Binding citrate lyase acyl carrier protein with an antibody

An exposed phenylalanine on a helix was the most distinctive residue of this site on a bacterial citrate lyase acyl carrier protein. The binder was an antibody Fv, numbered sequentially along each chain. Structures and binding changes alike came from a computational model judging predicted interfaces, not from measurement.

Target sequence: MISVGTTESNDCLISVKKHKKLEIFFINEEENPYANHIKKLINDYCLDNNHSNVFIEINDKGALDFCILARLKTALERLEK

Starting binder: VH: QVQLVQSGAEVKKPGSSVKVSCKASGGSFSDYVISWVRQAPGQGLEWMGGIIPISGMTNYAQKFQGRVTITADESTSTAYMELSSLRSEDTAVYYCARGLFEESADAFGYWGRGTLVTVSS VL: DIQMTQSPSTLSASVGDRVTITCRASEGIWNNLAWYQQKPGKAPKLLIYKADILQSGVPSRFSGSRSGTEFTLTISSLQPDDFATYYCQQGVGSSITFGGGTKVEIK

Structure prediction before any mutation:
């Protein structure tokens, strides 16, 4: 897997690998009140940017939405190289 | 230490647009959140939005969605904020600010001096 | 959007006083809270980030704490340089929001 970010507070760690479909796994989902929002954010980004065969794992410690998307973009770009 | 240098004060008519620049020097630019924060006379701080220049990712406060555009030029280390359809209540000092940590918006350690934008007929 | 309720809006104090300013978040924000000081005609200055970490160069009389969604800035012994307006700021979810500010004035 390719990982971008950190598990420090106010950040997120995103890990990606090639997969047979788009799948999003949220680490400790039940402990994060923004988990459903963040999963939708990632899903919408992937659909809008034609990422369909990827497994995405996120560990979020309170990152802002566009910071999450910036790290996701970087991870997906590295995966395609 | 990074320094943020903003463009000069502007006087605008209602209905027009303004574009304020924020040039970073003496430190990193592209990997950091650059935010725009305004303050009307005698009022508090109001976040307008931000950009992460290297990724081009932007985020706008709901109040300004559709009126604000934030861009960045990595080659000149300059961020821009454009606010359209100006009204008198848009009279404020507009600050740019850079985050402490790469691609994180938890705190802004570096601030421009502010740009006064006055909207009057 | 997450709302930050800051209190009091104005606070009168004397040099040497212990000053306490509070911000309450409308939702959980972990420790993602910063405190700023602003003097008239100047840009805000970062004091504290991640709720309780003192920014480099900030005097140790400033401290921050968290209890759930309630955050406190404390000035242990107020100095003349500390008469200013203070803002809290959060940055989770979809936007950044500031508290309404607390003006600390000479009694």
């Amino acid at each position: 897997m390719i990982s971008v970010g950190t598990t420090e507070s106010n950040d997120c760690l995103i890990s990606v690998k090639k997969h047979k479909k788009l799948e999003i796994f949220f680490i400790n989902e039940e402990e994060n009140p923004y988990a459903n929002h963040i999963k939708k954010l990632i899903n919408d980004y992937c659909l809008d940017n034609n990422h369909s065969n990827v497994f995405i794992e996120i560990n979020d410690k309170g990152a802002l939405d566009f910071c999450i998307l910036a790290r996701l973009k970087t991870a997906l770009e590295r995966l395609e190289k | 230490q990074v320094q943020l240098v903003q463009s000069g004060a502007e006087v605008k008519k209602p209905g027009s647009s303004v574009k304020v620049s924020c040039k970073a020097s003496g430190g990193s630019f592209s990997d950091y959140v650059i935010s725009w924060v305004r303050q009307a006379p005698g009022q508090g701080l109001e976040w307008m939005g931000g950009i992460i220049p290297i990724s081009g990712m932007t985020n706008y406060a709901q109040k300004f969605q559709g009126r604000v555009t934030i861009t960045a030029d990595e080659s000149t280390s300059t961020a821009y904020m454009e606010l359209s359809s100006l009204r008198s209540e848009d009279t404020a000092v507009y600050y740019c600010a850079r985050g402490l940590f790469e691609e994180s918006a938890d705190a802004f350690g570096y601030w421009g001096r502010g740009t006064l934008v006055t909207v009057s007929s | 959007d997450i709302q930050m309720t800051q209190s009091p809006s104005t606070l009168s104090a004397s040099v040497g006083d212990r000053v306490t300013i509070t911000c309450r978040a409308s939702e959980g924000i972990w420790n993602n809270l910063a405190w700023y000081q602003q003097k008239p005609g100047k840009a805000p200055k970062l004091l504290i980030y991640k709720a309780d970490i003192l920014q480099s160069g900030v005097p140790s009389r400033f401290s921050g704490s968290r209890s759930g969604t309630e955050f406190t800035l404390t000035i242990s012994s107020l100095q003349p340089d500390d008469f200013a307006t203070y803002y809290c700021q959060q940055g989770v979810g979809s936007s950044i929001t500031f508290g309404g500010g607390t003006k600390v004035e000479i009694k």

The heavy chain gathered around that phenylalanine, target Phe66, while the light chain mainly faced the loops bearing target Asn10, Tyr34 and Gly62. Each design was made from the best so far, the parent, and compared with it.

The first design changed heavy asparagine 59 to threonine and light isoleucine 96 to histidine. The old residues touched target Phe66 and Leu64, respectively. The pair was predicted to be harmless but no improvement, so the parent stayed. Both replacements kept those contacts, suggesting some tolerance at these positions.

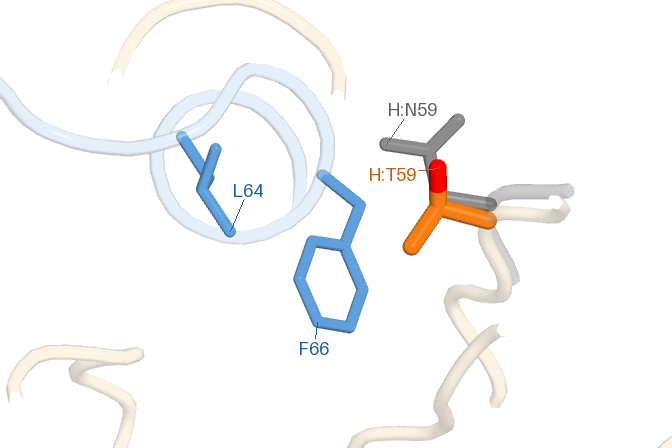
Heavy asparagine 59 to threonine near target Leu64 and Phe66, with the old side chain gray, the new one orange and the target blue. Only one of the repeated predictions is pictured each time, with dashes for its possible hydrogen bonds; the description keeps to bonds found in a majority of the models.

Next, heavy asparagine 59 to leucine was tried alone at that Phe66 contact in CDR-H2. The modelled interface improved, and this became the parent. Leu59 reached target Leu64 as well as Phe66, and light Ser94 gained a hydrogen bond to target Asp65. A nonpolar side chain probably suited these two hydrophobic neighbours.

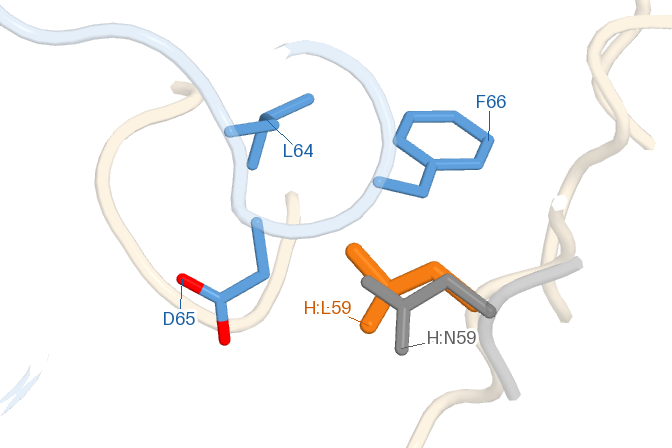
Heavy asparagine 59 to leucine, with target Leu64, Asp65 and Phe66.

Heavy serine 55 to tyrosine came with heavy glutamate 103 to aspartate. Ser55 lay against target Ala70 and bonded through its backbone to Lys73, while Glu103 only grazed the helix. The edits were predicted to destabilize the complex and were dropped. Tyr55 hydrogen-bonded to target Thr74 and Asp103 formed a salt bridge with Arg71, but the Lys73 bond vanished, as did those from heavy Glu102 to target Arg71 and heavy Ser104 to target Asn10. The losses apparently outweighed the gains.

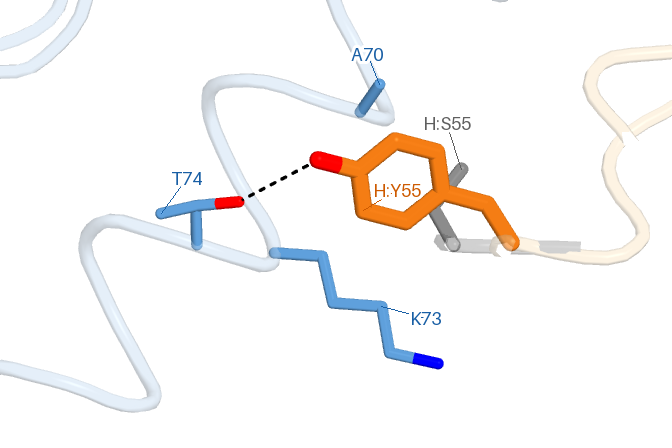
Heavy serine 55 to tyrosine, with target Ala70, Lys73 and Thr74.

In CDR-H3, the edits heavy glutamate 102 to glutamine and serine 104 to glutamine replaced the residues bonded to target Arg71 and Asn10. The modelled interface was essentially unchanged, and the parent stood. Gln102 kept the Arg71 bond, which used its backbone and so presumably needed no charge. Gln104 traded the Asn10 bond for one to target Asp11.

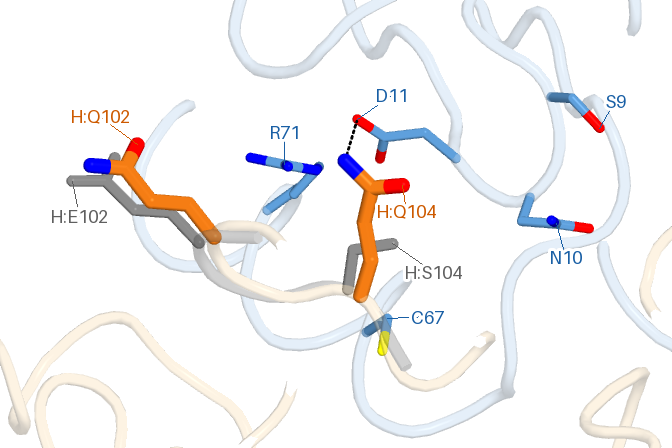
Heavy serine 104 to glutamine and glutamate 102 to glutamine, with target Asn10, Asp11 and Arg71.

Light asparagine 31 to serine was paired with light glycine 91 to glutamate. Asn31 hydrogen-bonded to target Ser9, and Gly91 lay just within reach of Gly62 and Leu64. The modelled interface deteriorated, and neither edit was kept. Glu91 bonded to target Asn10, but Ser31 had no stable contact and light Val92 left target Gly62. Either the shorter residue at 31 or a buried charge at 91 could have been responsible.

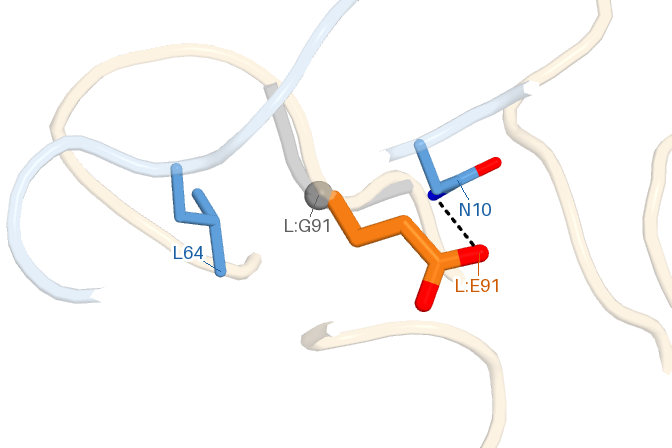
Light glycine 91 to glutamate, with target Asn10 and Leu64.

In CDR-L1, light tryptophan 30 to phenylalanine accompanied light asparagine 32 to tyrosine. Trp30 covered target Asn32, Pro33, Tyr34 and Gly62, while light Asn32 hydrogen-bonded to target Asn10 and the Gly62 backbone. This design was predicted to be very harmful and was discarded. The model could not place the antibody reliably, so no new contacts could explain the result.

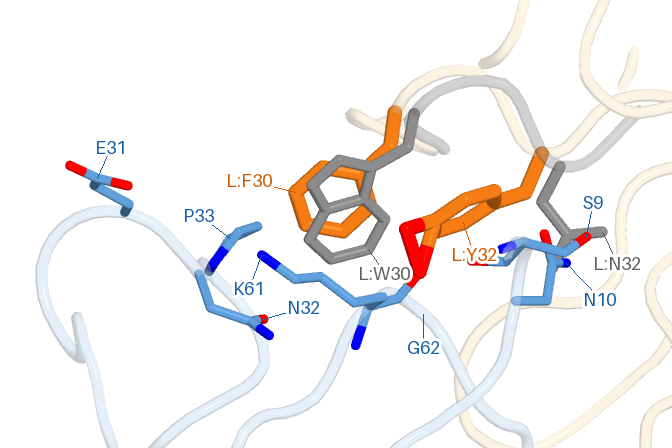
Light tryptophan 30 to phenylalanine and asparagine 32 to tyrosine, with target Asn10, Pro33 and Gly62.

Another design combined heavy aspartate 106 to serine with light glycine 28 to histidine. Asp106 rested against target Asn10, and the Gly28 backbone bonded to target Tyr34. The edits were predicted to stabilize the complex, giving a new parent. Both contacts survived, His28 added packing against target Pro33, and light Trp30 reached target Lys61, although heavy Ser104 lost its Asn10 bond. A ring against proline may have helped, as may removing an acid near target Glu8 and Asp11.

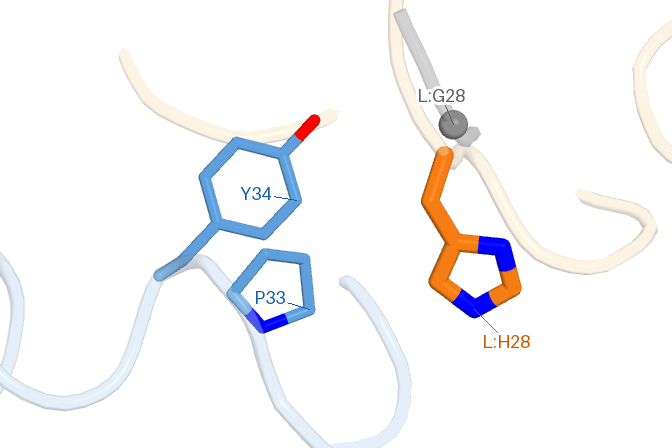
Light glycine 28 to histidine, with target Pro33 and Tyr34.

Heavy isoleucine 52 to phenylalanine was then joined by light serine 94 to proline. Ile52 touched target Phe66, Cys67 and Ala70, and Ser94 hydrogen-bonded to target His37 and Asp65. The pair was predicted to be harmful and was set aside. Phe52 kept the same neighbours, but Pro94, lacking a hydroxyl or backbone NH, lost the bonds, and heavy Ala105 slipped off target Leu64. Lost polar contacts were a plausible cause, though the larger ring might also have fitted poorly.

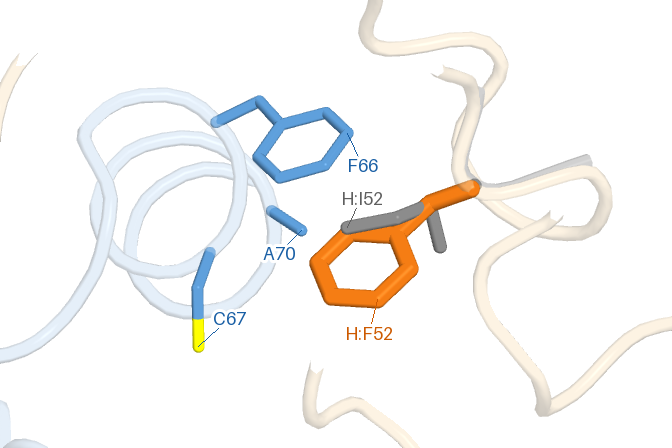
Heavy isoleucine 52 to phenylalanine, with target Phe66, Cys67 and Ala70.

Heavy serine 104 to threonine and light isoleucine 96 to arginine followed. Ser104 now only brushed target Asn10 and Cys67, while Ile96 sat against Leu64. The modelled interface deteriorated, leaving the parent in place. Thr104 touched target Asp11, and Arg96 still met Leu64. A full charge beside leucine was the likelier problem, since histidine had been tolerated there, but it was not tested alone.

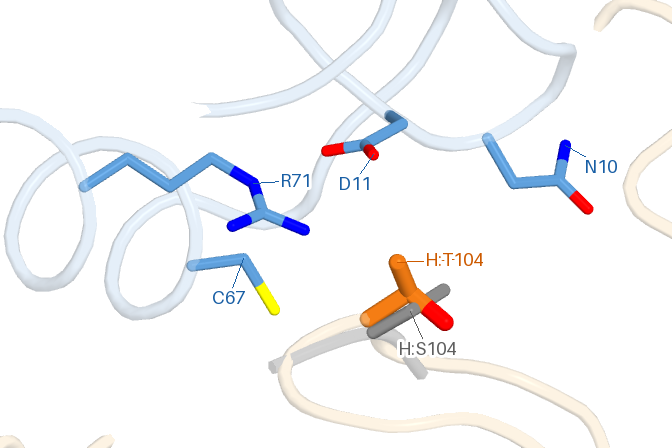
Heavy serine 104 to threonine, with target Asn10, Asp11, Cys67 and Arg71.

The single edit heavy isoleucine 51 to arginine altered a residue that hardly met target Phe66. It was predicted to destabilize the complex and was not retained. Arg51 was equally marginal, so the contacts offered no explanation. Ile51 may have supported CDR-H2 from within.

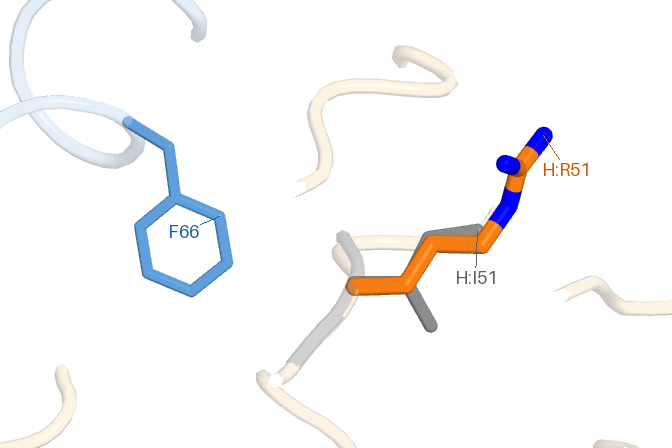
Heavy isoleucine 51 to arginine, with target Phe66.

Heavy leucine 59 to asparagine was combined with light asparagine 32 to tyrosine. Leu59 touched target Leu64 and Phe66, and light Asn32 met target Asn10 and bonded to the Gly62 backbone. The modelled interface deteriorated sharply, and the parent remained. Asn59 kept only Phe66. Tyr32 bonded to the backbones of target Asn10 and Lys61 instead of Gly62, while light Asn31 lost target Ser9 and heavy Ala105 lost Leu64. Both designs carrying this tyrosine fared very poorly, suggesting that it crowded the target's loops.

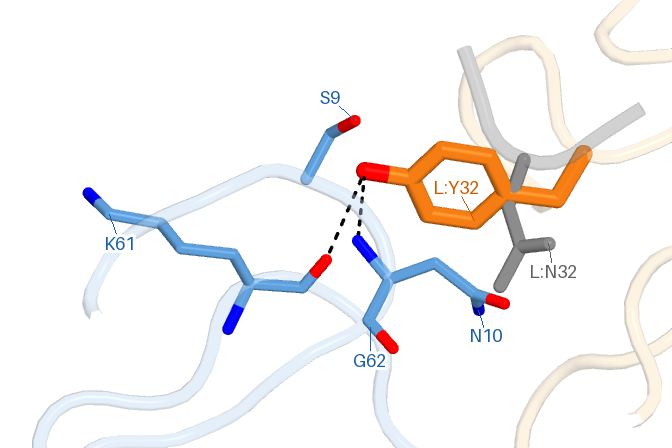
Light asparagine 32 to tyrosine, with target Ser9, Asn10, Lys61 and Gly62.

Heavy leucine 59 to asparagine was also tried with light tryptophan 30 to methionine. Leu59 spanned target Leu64 and Phe66, and Trp30 spread over target Asn32, Pro33, Tyr34, Lys61 and Gly62. This combination was predicted to be helpful and became the parent. Met30 kept Pro33, Tyr34 and Gly62, Asn59 gave up Leu64, and heavy Met57 left target Tyr45. The reduced contacts did not explain the gain. Since leucine had earlier beaten asparagine, the flexible methionine may have fitted better, though it was never isolated.

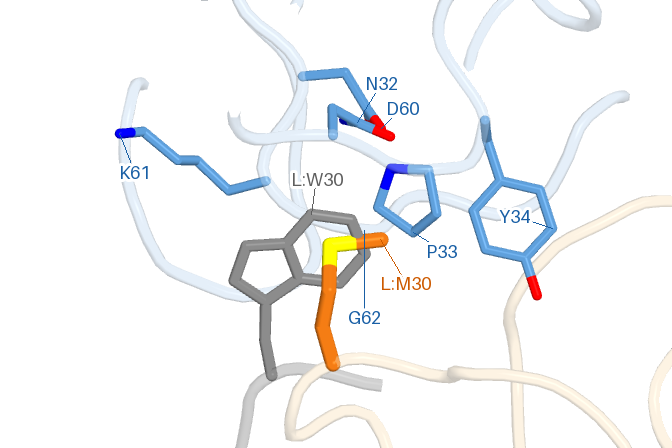
Light tryptophan 30 to methionine, with target Pro33, Tyr34, Lys61 and Gly62.

Heavy isoleucine 52 to leucine, made alone, reshaped a side chain touching target Phe66 and Cys67. The edit was predicted to be harmful and was dropped. Leu52 merely skimmed Phe66 and Ala70, and a new salt bridge from heavy Glu103 to target Arg71 did not compensate. Isoleucine's branching close to the backbone probably matched the helix better.

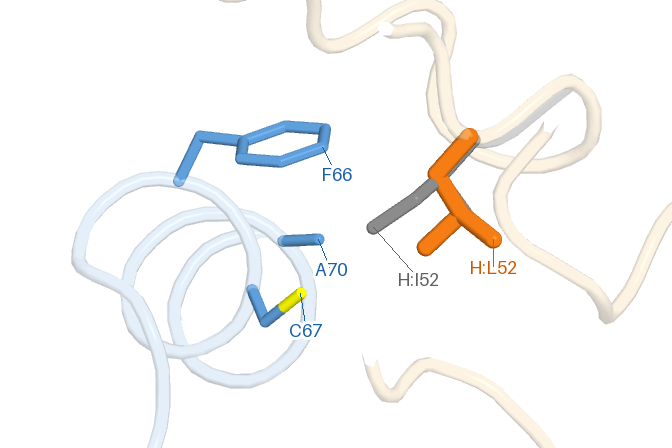
Heavy isoleucine 52 to leucine, with target Phe66, Cys67 and Ala70.

Light asparagine 31 to arginine went with light glycine 91 to lysine. Asn31 hydrogen-bonded to target Ser9 and Asn10, and Gly91 shared a backbone bond with target Leu64. These edits were predicted to destabilize the complex severely and were rejected. Arg31 scarcely reached Ser9, Lys91 pressed against target Gly62, Ala63 and Leu64, and light His28, Met30 and Val92 all lost target Tyr34. The long side chains probably pushed the light chain out of position.

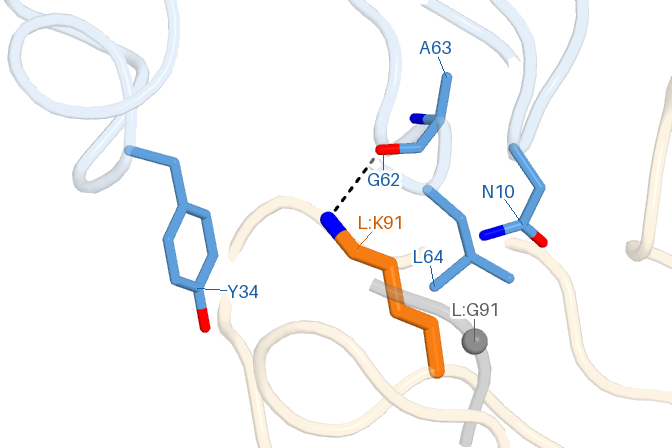
Light glycine 91 to lysine, with target Tyr34, Gly62, Ala63 and Leu64.

Heavy methionine 57 to glutamate replaced a residue lying across target Phe66, Leu69, Ala70 and Lys73. The modelled interface deteriorated, so the parent was kept. Glu57 retained only Leu69 and Ala70 and formed no salt bridge with Lys73. A carboxylate was probably a poor match for this largely nonpolar face.

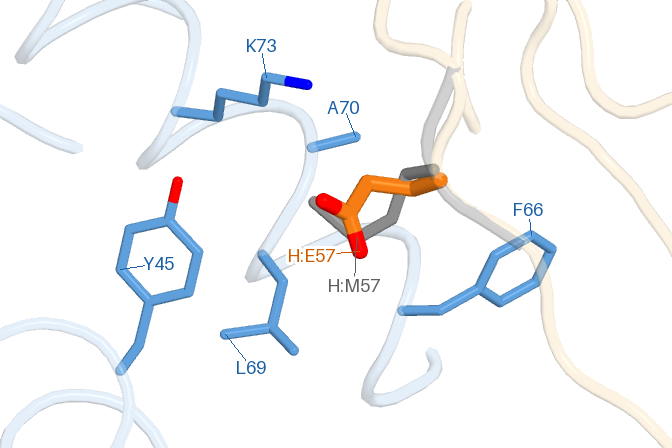
Heavy methionine 57 to glutamate, with target Phe66, Leu69, Ala70 and Lys73.

The best design therefore carried heavy aspartate 106 to serine, light glycine 28 to histidine and light tryptophan 30 to methionine, with heavy Asn59 restored. Its interface was modelled confidently and was predicted to be far better than the starting one.

Final binder: VH: QVQLVQSGAEVKKPGSSVKVSCKASGGSFSDYVISWVRQAPGQGLEWMGGIIPISGMTNYAQKFQGRVTITADESTSTAYMELSSLRSEDTAVYYCARGLFEESASAFGYWGRGTLVTVSS VL: DIQMTQSPSTLSASVGDRVTITCRASEHIMNNLAWYQQKPGKAPKLLIYKADILQSGVPSRFSGSRSGTEFTLTISSLQPDDFATYYCQQGVGSSITFGGGTKVEIK

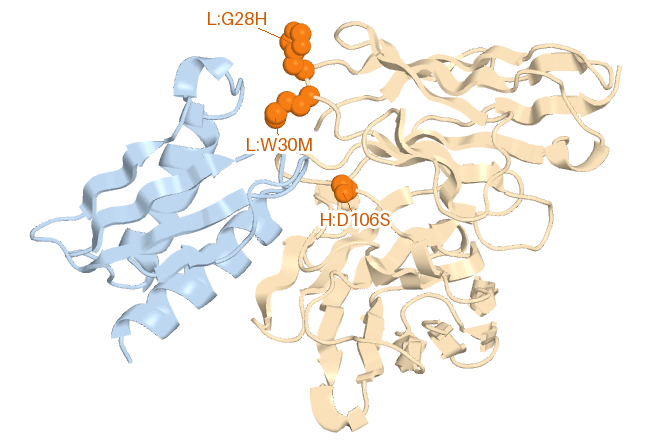
The whole final complex, with the target pale blue, the binder pale orange and side chains differing from the start as orange spheres.

The predictions favored nonpolar cover for the target's Phe66 helix, especially from heavy Ile52 and Met57, with Val33 alongside and Ile51 left intact. Heavy position 59 accepted asparagine or leucine, and target Leu64 appeared to prefer an uncharged partner at light 96. Along the target's loops, they favored light His28 and Met30 against Pro33 and Tyr34, compact hydrogen-bonding asparagines at light 31 and 32, glycine at light 91, and serine at heavy 106, although these were only tested in pairs. They argued against charges on the hydrophobic patch, bulk at light 32 or 91, and trading established contacts for a salt bridge to target Arg71.